An arginine on one of the target's strands, with two glutamates nearby, is the landmark of this site on an SCP orthologue domain-containing protein from the bacterium Glycomyces. Beside it lie a strand with accessible backbone and a helix rich in lysine and arginine.

Target sequence: MDAVADAIAAIDNDEAPDKETLKAAVRELLRALAAKAPGHSVEVRVPPYGAVQCVEGPRHRRGTPPNVVECHPVVFVELAAGRLAFADAVAAGRVSASGQRADLTEVLPLTGPHGEPLDAPEEDADE

Starting minibinder, 68 residues: PNFVKDGDVDLDKLNEILERMKKKPSERDERLLLEFVRQSGMESIARESAAKYGLSKEFEEMYRRYLN

Co-folded model of the target and the binder:
């Protein structure tokens, strides 16, 4: 998680994260997403760095193309850290969600707001 | 080469292959592109990326030849 925290810290300091740091952060978060919600019903794409398949789905076998969620790396980091709500991001055009099951709301966030691991504490987290 | 780690697919490596193929076609890069599809299972994103590099026809020929 060091890369995730480093990327967030750069963003908080109004700096562009180093490309290697941002790539590492995105790929760690994609692996965390696939681990949290294993499956093949949703394809999450974060070009230019990475993609995963995730989310268990009972009906993706209709032979249709995958359900796709796509966004830029900084947006994905913000989603993963709970700084940006998925539905808000889709409504604002910052996330592209295509297909009946392209919804990550129940899986996000993946980390705390500074990239820390989620421990299940009570709700005194930052607002 | 490894294109996938714990389900996470490396799109940088895909784009590097396509950039090289756009500059100079090679059998090695064609095999790498097909290995990407084999390892990731994501022919959809490979097809879309190839199209961005003007390589749709080449992708479909290679894909049909190797996966059919």
């Amino acid at each position: 998680m060091d890369a995730v925290a480093d990327a967030i810290a750069a963003i908080d300091n109004d700096e562009a994260p180093d490309k290697e740091t941002l790539k590492a952060a995105v790929r760690e978060l994609l692996r965390a997403l696939a681990a949290k919600a294993p499956g093949h019903s949703v394809e999450v794409r974060v070009p230019p760095y990475g993609a995963v398949q995730c989310v268990e789905g009972p009906r993706h076998r209709r032979g249709t193309p995958p359900n796709v969620v796509e966004c830029h790396p900084v947006v994905f980091v913000e989603l993963a850290a709970g700084r940006l709500a998925f539905a808000d991001a889709v409504a604002a055009g910052r996330v592209s969600a295509s297909g009946q099951r392209a919804d990550l709301t129940e899986v996000l966030p993946l980390t705390g707001p500074h990239g820390e691991p989620l421990d299940a504490p009570e709700e005194d987290a930052d607002e | 080469p490894n294109f996938v780690k714990d389900g996470d697919v490396d799109l940088d490596k895909l784009n590097e292959i396509l950039e090289r193929m756009k500059k100079k076609p090679s059998e090695r890069d064609e095999r790498l592109l097909l290995e990407f599809v084999r390892q990731s299972g994501m022919e959809s994103i490979a097809r879309e990326s190839a199209a961005k590099y003007g390589l749709s026809k080449e992708f479909e020929e290679m894909y049909r030849r190797y996966l059919n």

All structures and outcomes here were computed, not measured, and real binding may differ.

In the starting model, binder V9 and L11 made backbone hydrogen bonds to target A51 and Y49, while binder D8, D10 and D12 formed salt bridges along target K23, R27 and R31. Binder M42 lay across the target's strands, and binder S44, I45 and E48 surrounded the landmark arginine, R45. Each variant was compared with the parent sequence, meaning the best design up to that point.

I45->A, in the binder's third helix, gave a poorer predicted binder. Isoleucine had rested against target R45, whereas the alanine variant could not be placed reliably on the target. A lone methyl group probably covered too little of the long arginine side chain.

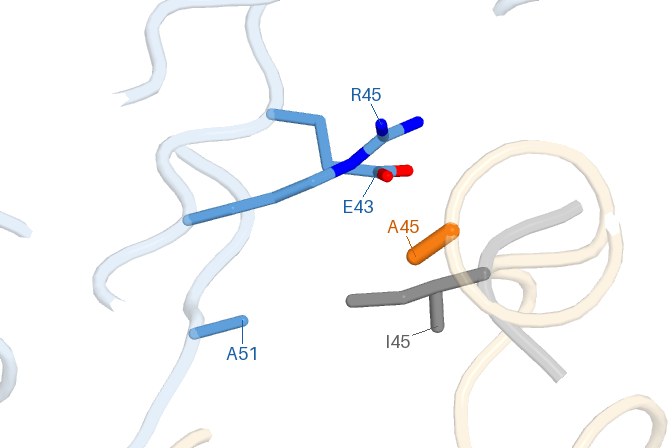
I45->A near target E43, R45 and A51, with the old side chain in gray, the new one in orange and target residues in blue. Only one of the repeated predictions is pictured each time, with dashes for its possible hydrogen bonds; the text goes by what most predictions agree on, which may be fewer bonds.

I45->K was also a poorer predicted binder, again without a dependable pose. Lysine has the length that alanine lacks, but it would have brought a positive charge up to target R45, a plausible source of repulsion.

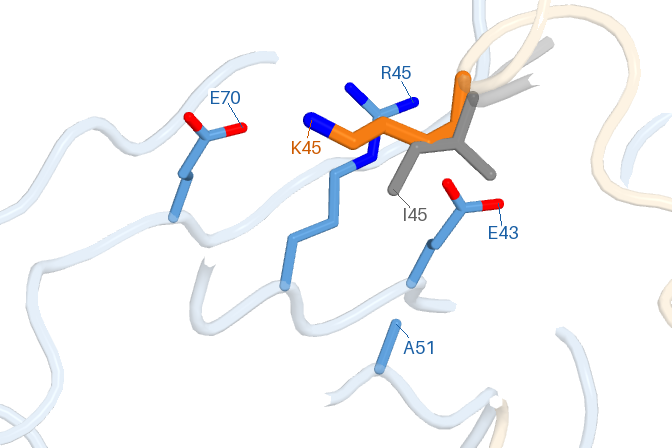
I45->K with target E43, R45, A51 and E70.

M42->A, in the loop before the third helix, made a far poorer predicted binder. Methionine had touched target E43, A51, V52 and Q53, and no trustworthy complex emerged without it. Shortening it likely left a gap over the target's strands.

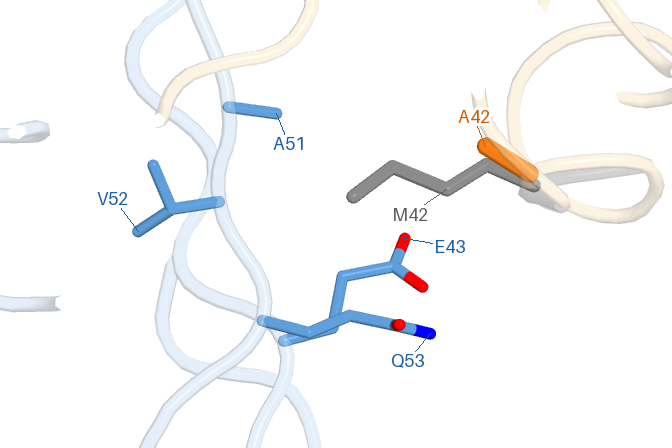
M42->A laid onto the earlier design's pose, beside target E43, A51, V52 and Q53.

K5->S, in the binder's opening loop, produced a comparable predicted binder and was not kept. Lysine had lain against the like-charged target R31, which serine only grazed. Any relief of repulsion may have been offset by the reduced contact and by the loss of binder D10's salt bridge to target K23.

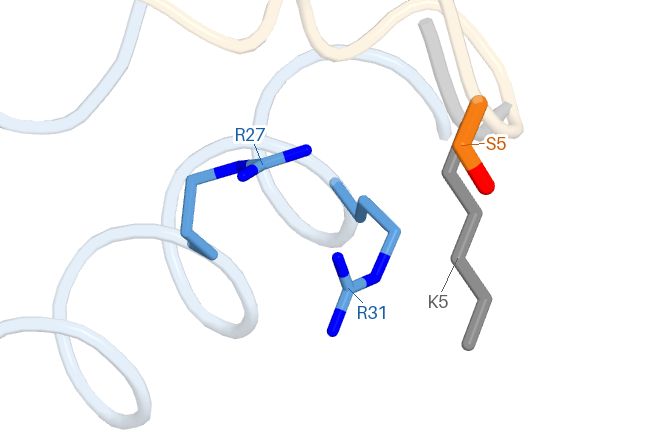
K5->S beside target R27 and R31.

I45->Y yielded a far better predicted binder and became the parent sequence. Tyrosine lay against target R45 as isoleucine had, so the contacts alone did not explain the size of the gain. An aromatic face may suit arginine's flat, charged end better than a branched hydrocarbon does. Elsewhere, binder K5 no longer held its charge near target R31, and binder M42 lost contact with target V52 and Q53.

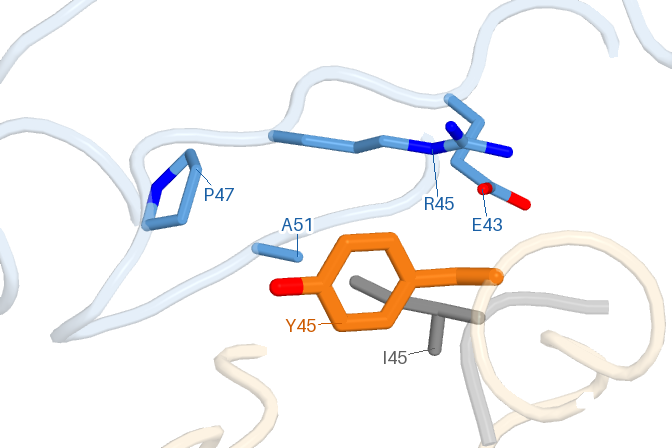
I45->Y with target E43, R45, P47 and A51.

M42->N, made on this new parent sequence, was a far poorer predicted binder. Methionine's contacts with target E43 and A51 gave way to an uncertain pose. Asparagine is shorter and polar, and presumably could not supply the same nonpolar cover.

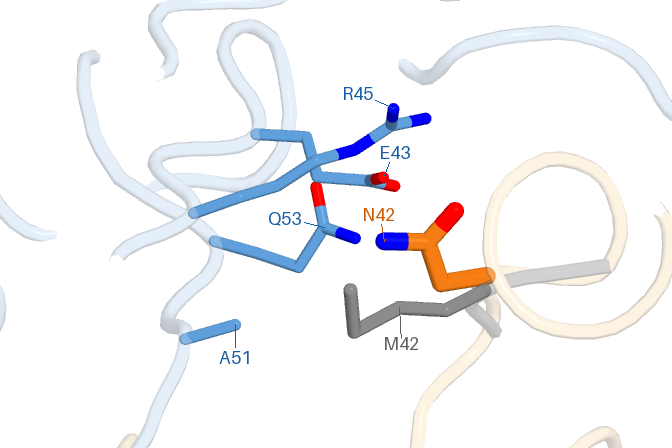
M42->N overlaid on the earlier design's pose, near target E43, R45, A51 and Q53.

M42->W likewise gave a far poorer predicted binder, with no reliable placement. Tryptophan offers plenty of hydrophobic surface, which suggests that shape also mattered: its rigid rings may not have fitted where methionine lay over target E43 and A51.

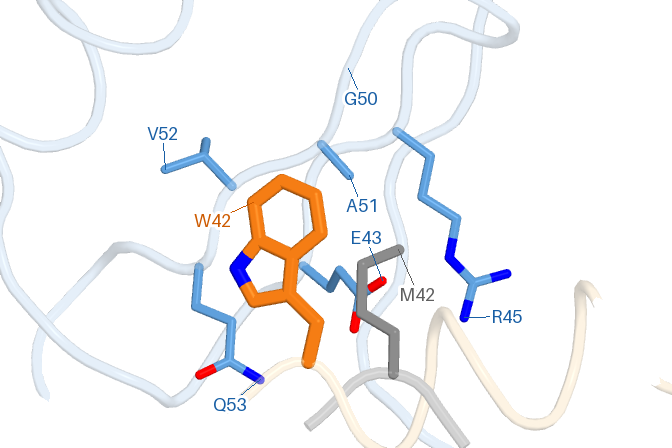
M42->W among target E43, R45, A51, V52 and Q53.

E43->W, in the binder's third helix, resulted in a poorer predicted binder. The glutamate had hydrogen bonded to target H60. Tryptophan instead leaned on target R62 and G63, and binder L67 lost its contact with that arginine. The added bulk apparently did not repay the interactions it displaced.

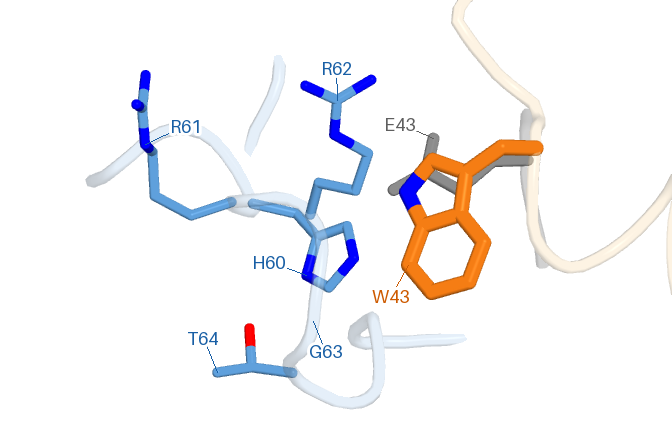
Binder substitution E43->W beside the target stretch from H60 to T64.

D12->E, in the first helix, made a better predicted binder and was carried forward. Glutamate kept the salt bridge to target K23 and the backbone hydrogen bond to target P48, while adding close contact with target K23 and Y49. The extra methylene seems to have improved the fit without sacrificing the charge pairing.

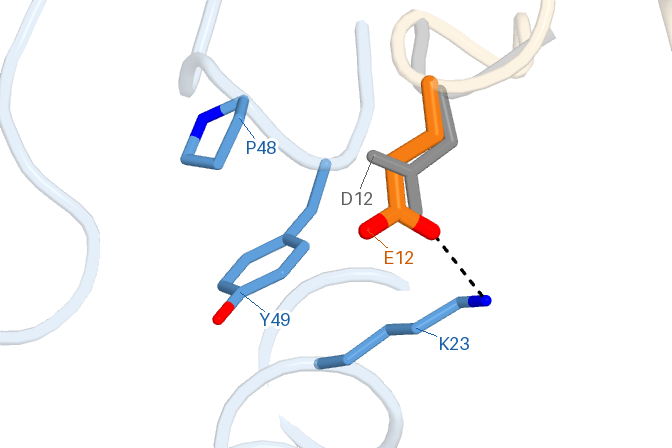
D12->E with target K23, P48 and Y49.

Y45->E was a far poorer predicted binder. Glutamate still touched target R45 and even formed a salt bridge with it, and binder M42 regained target V52. However, the new carboxylate sat close to target E70. That repulsion and the missing ring probably outweighed the ion pair, a reason to check an arginine's neighbours before offering it an acid.

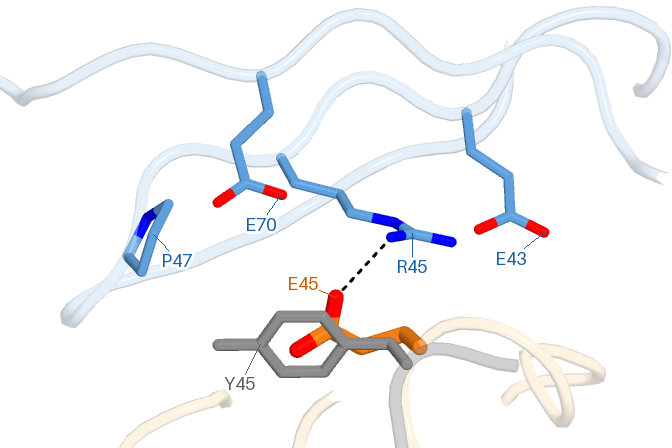
Y45->E near target E43, R45, P47 and E70.

Y45->R also produced a far poorer predicted binder, one that could not be positioned with confidence. Like lysine earlier, it would have set a positive charge against target R45, where the neutral ring had been.

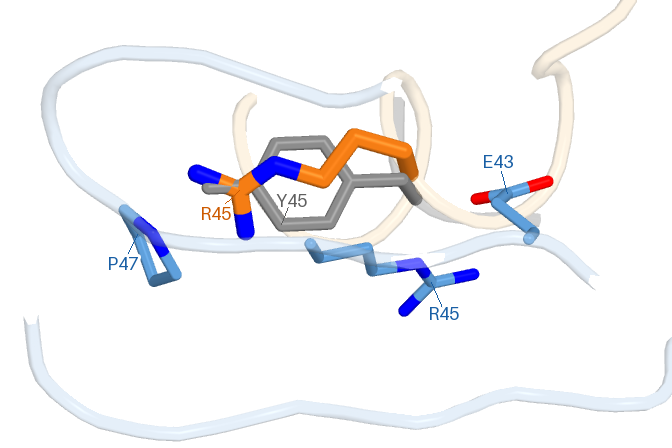
Y45->R with target E43, R45 and P47.

N15->L, in the first helix, left the design about as good a predicted binder as before and was not retained. Asparagine had only brushed target P48, whereas leucine settled against it, and binder E12 gained a salt bridge to target K19. These additions, perhaps too peripheral to matter, brought no clear benefit.

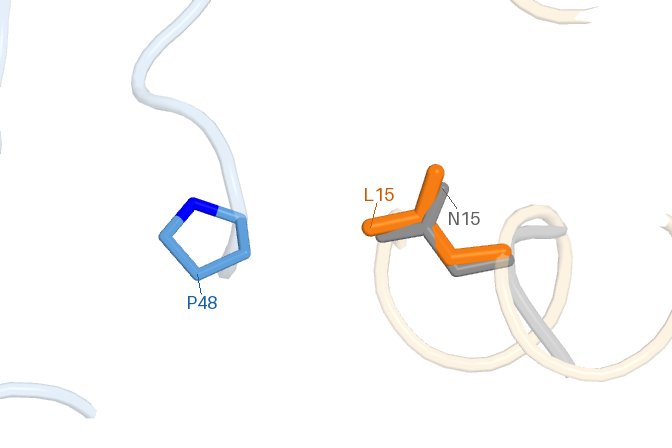
N15->L next to target P48.

M42->K gave a far poorer predicted binder with no credible pose. Lysine resembles methionine in being long and flexible, but it ends in a charge. Even with target E43 nearby, that charge was probably costly to shield from water beside target A51.

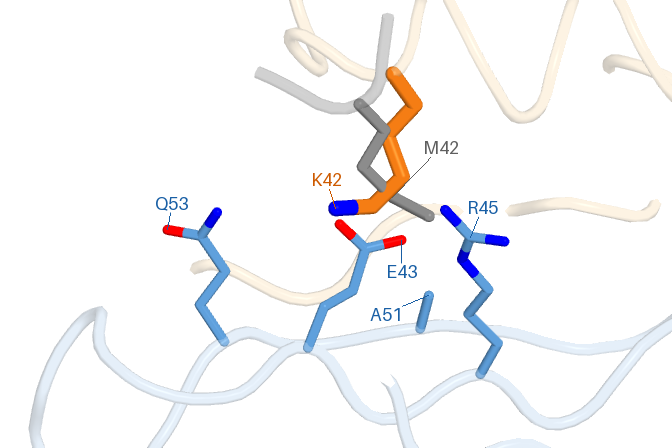
M42->K near target E43, R45, A51 and Q53.

V9->L, in the opening loop, proved a far poorer predicted binder. Both residues touched target A51 and shared backbone hydrogen bonding with it, and binder D10 even gained a salt bridge to target K23, so the contacts did not account for the drop. One possibility is that beta-branched valine better supported the extended backbone needed to pair with a strand.

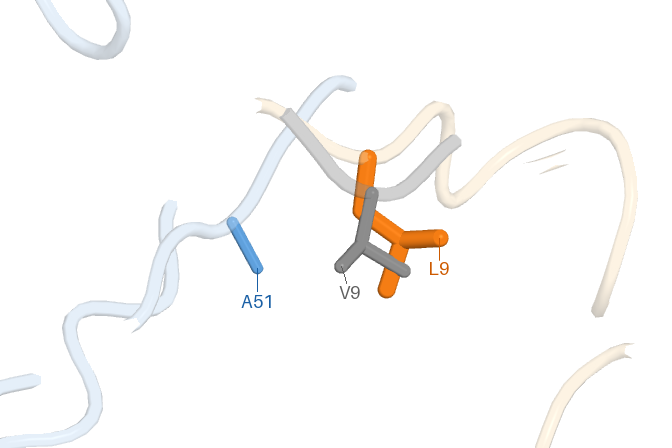
V9->L beside target A51.

D8->V, one position earlier, was a better predicted binder and joined the parent sequence. Aspartate had formed salt bridges with target R27 and R31. Valine stayed in contact with both and also reached target L30 and V52. Binder V9 gained a backbone hydrogen bond to target R27, while binder D10 lost its contact and salt bridge there. Despite its charged rim, this spot appears to be a hydrophobic recess, lined partly by the arginines' carbon chains.

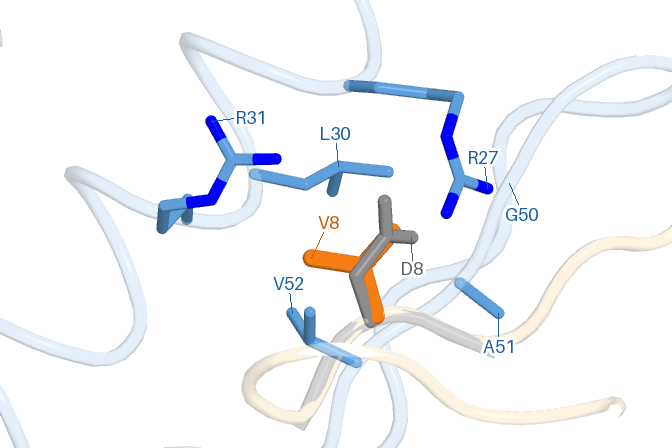
D8->V among target R27, L30, R31 and V52.

L11->F, in the first helix, made a poorer predicted binder. Leucine had nestled against target P47, Y49, G50 and A51. Phenylalanine kept these and added target R45, V46 and P48, but two hydrogen bonds disappeared, from the backbone of binder V9 to target R27 and from that of binder E12 to target P48. The ring may have nudged the neighbouring backbone out of position.

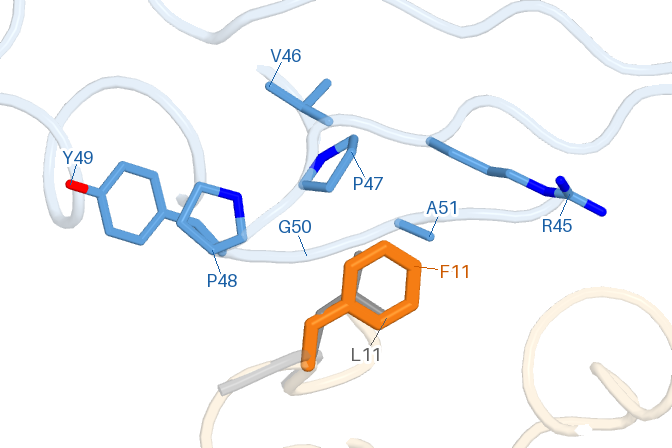
L11->F along the target segment from R45 to A51.

L11->Y was a far poorer predicted binder. Tyrosine preserved leucine's contacts, including the backbone bond to target Y49, and added target P48, but binder E12 no longer rested on target Y49. That modest change hardly explained the loss. The ring's bulk, plus a hydroxyl in a largely nonpolar spot, may have been responsible.

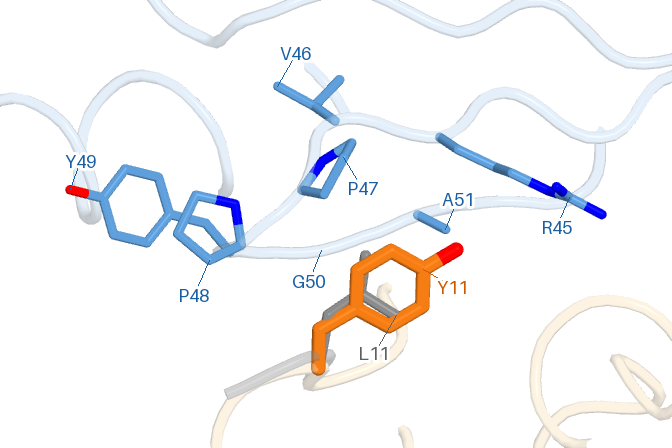
L11->Y with target P47, P48, Y49, G50 and A51.

M42->Y led to a far poorer predicted binder. In the current parent sequence, methionine touched target E43, R45 and A51. Tyrosine exchanged the arginine contact for target Q53 and hydrogen bonded to the backbone of target V52. That bond seemingly could not make up for losing a slim, pliable, nonpolar side chain.

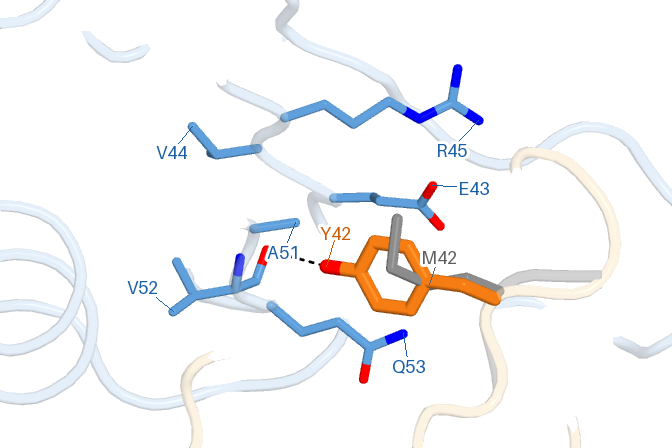
M42->Y among target E43, R45, A51, V52 and Q53.

Y63->V, in the fourth helix, gave a better predicted binder and was kept. Neither residue made more than glancing contact with target R62, but that arginine gained a salt bridge to binder E43 and a hydrogen bond to the backbone of binder L67. The benefit was probably indirect, with the smaller side chain leaving room for the arginine to reach these partners.

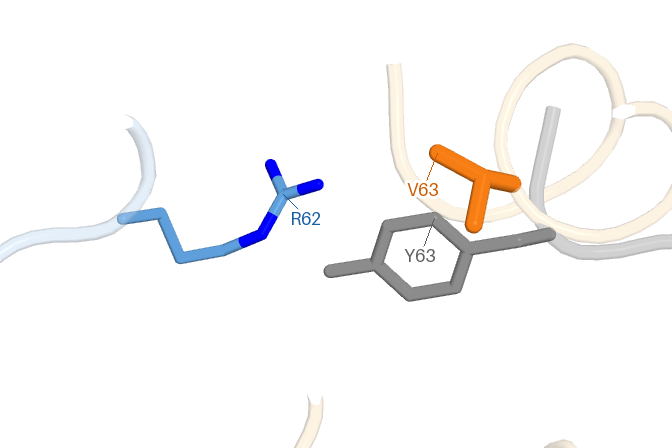
Y63->V next to target R62.

The best design overall carried D8->V/D12->E/I45->Y/Y63->V. It was a far better predicted binder than the start, and its interface was modelled with confidence.

Final sequence: PNFVKDGVVDLEKLNEILERMKKKPSERDERLLLEFVRQSGMESYARESAAKYGLSKEFEEMVRRYLN

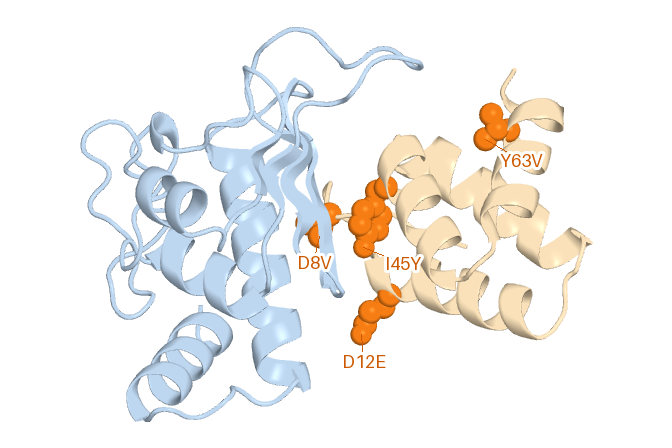
The final complex, with the target in pale blue, the binder in pale orange and side chains that differ from the start as orange spheres.

For this target, the predictions favored an interface built on two regions. In the first, binder V9, L11 and E12 paired their backbones with target A51, Y49 and P48. This region preferred valine over leucine at 9, leucine over an aromatic ring at 11, and the longer acid at 12, facing target K19 and K23. At binder position 8, a small hydrophobic residue reaching target L30 and V52 was favored over a salt-bridging aspartate.

In the second region, binder position 42 called for methionine over target E43 and A51, since every small, polar, charged or aromatic replacement tried was a far poorer predicted binder. Position 45 did best with tyrosine against target R45, leaving the charge pairing to binder E48. Nearby, glutamate at binder 43 and a compact residue at 63 suited target R62. The predictions argued against either charge at binder 45, and against gaining side-chain contact at the expense of existing hydrogen bonds.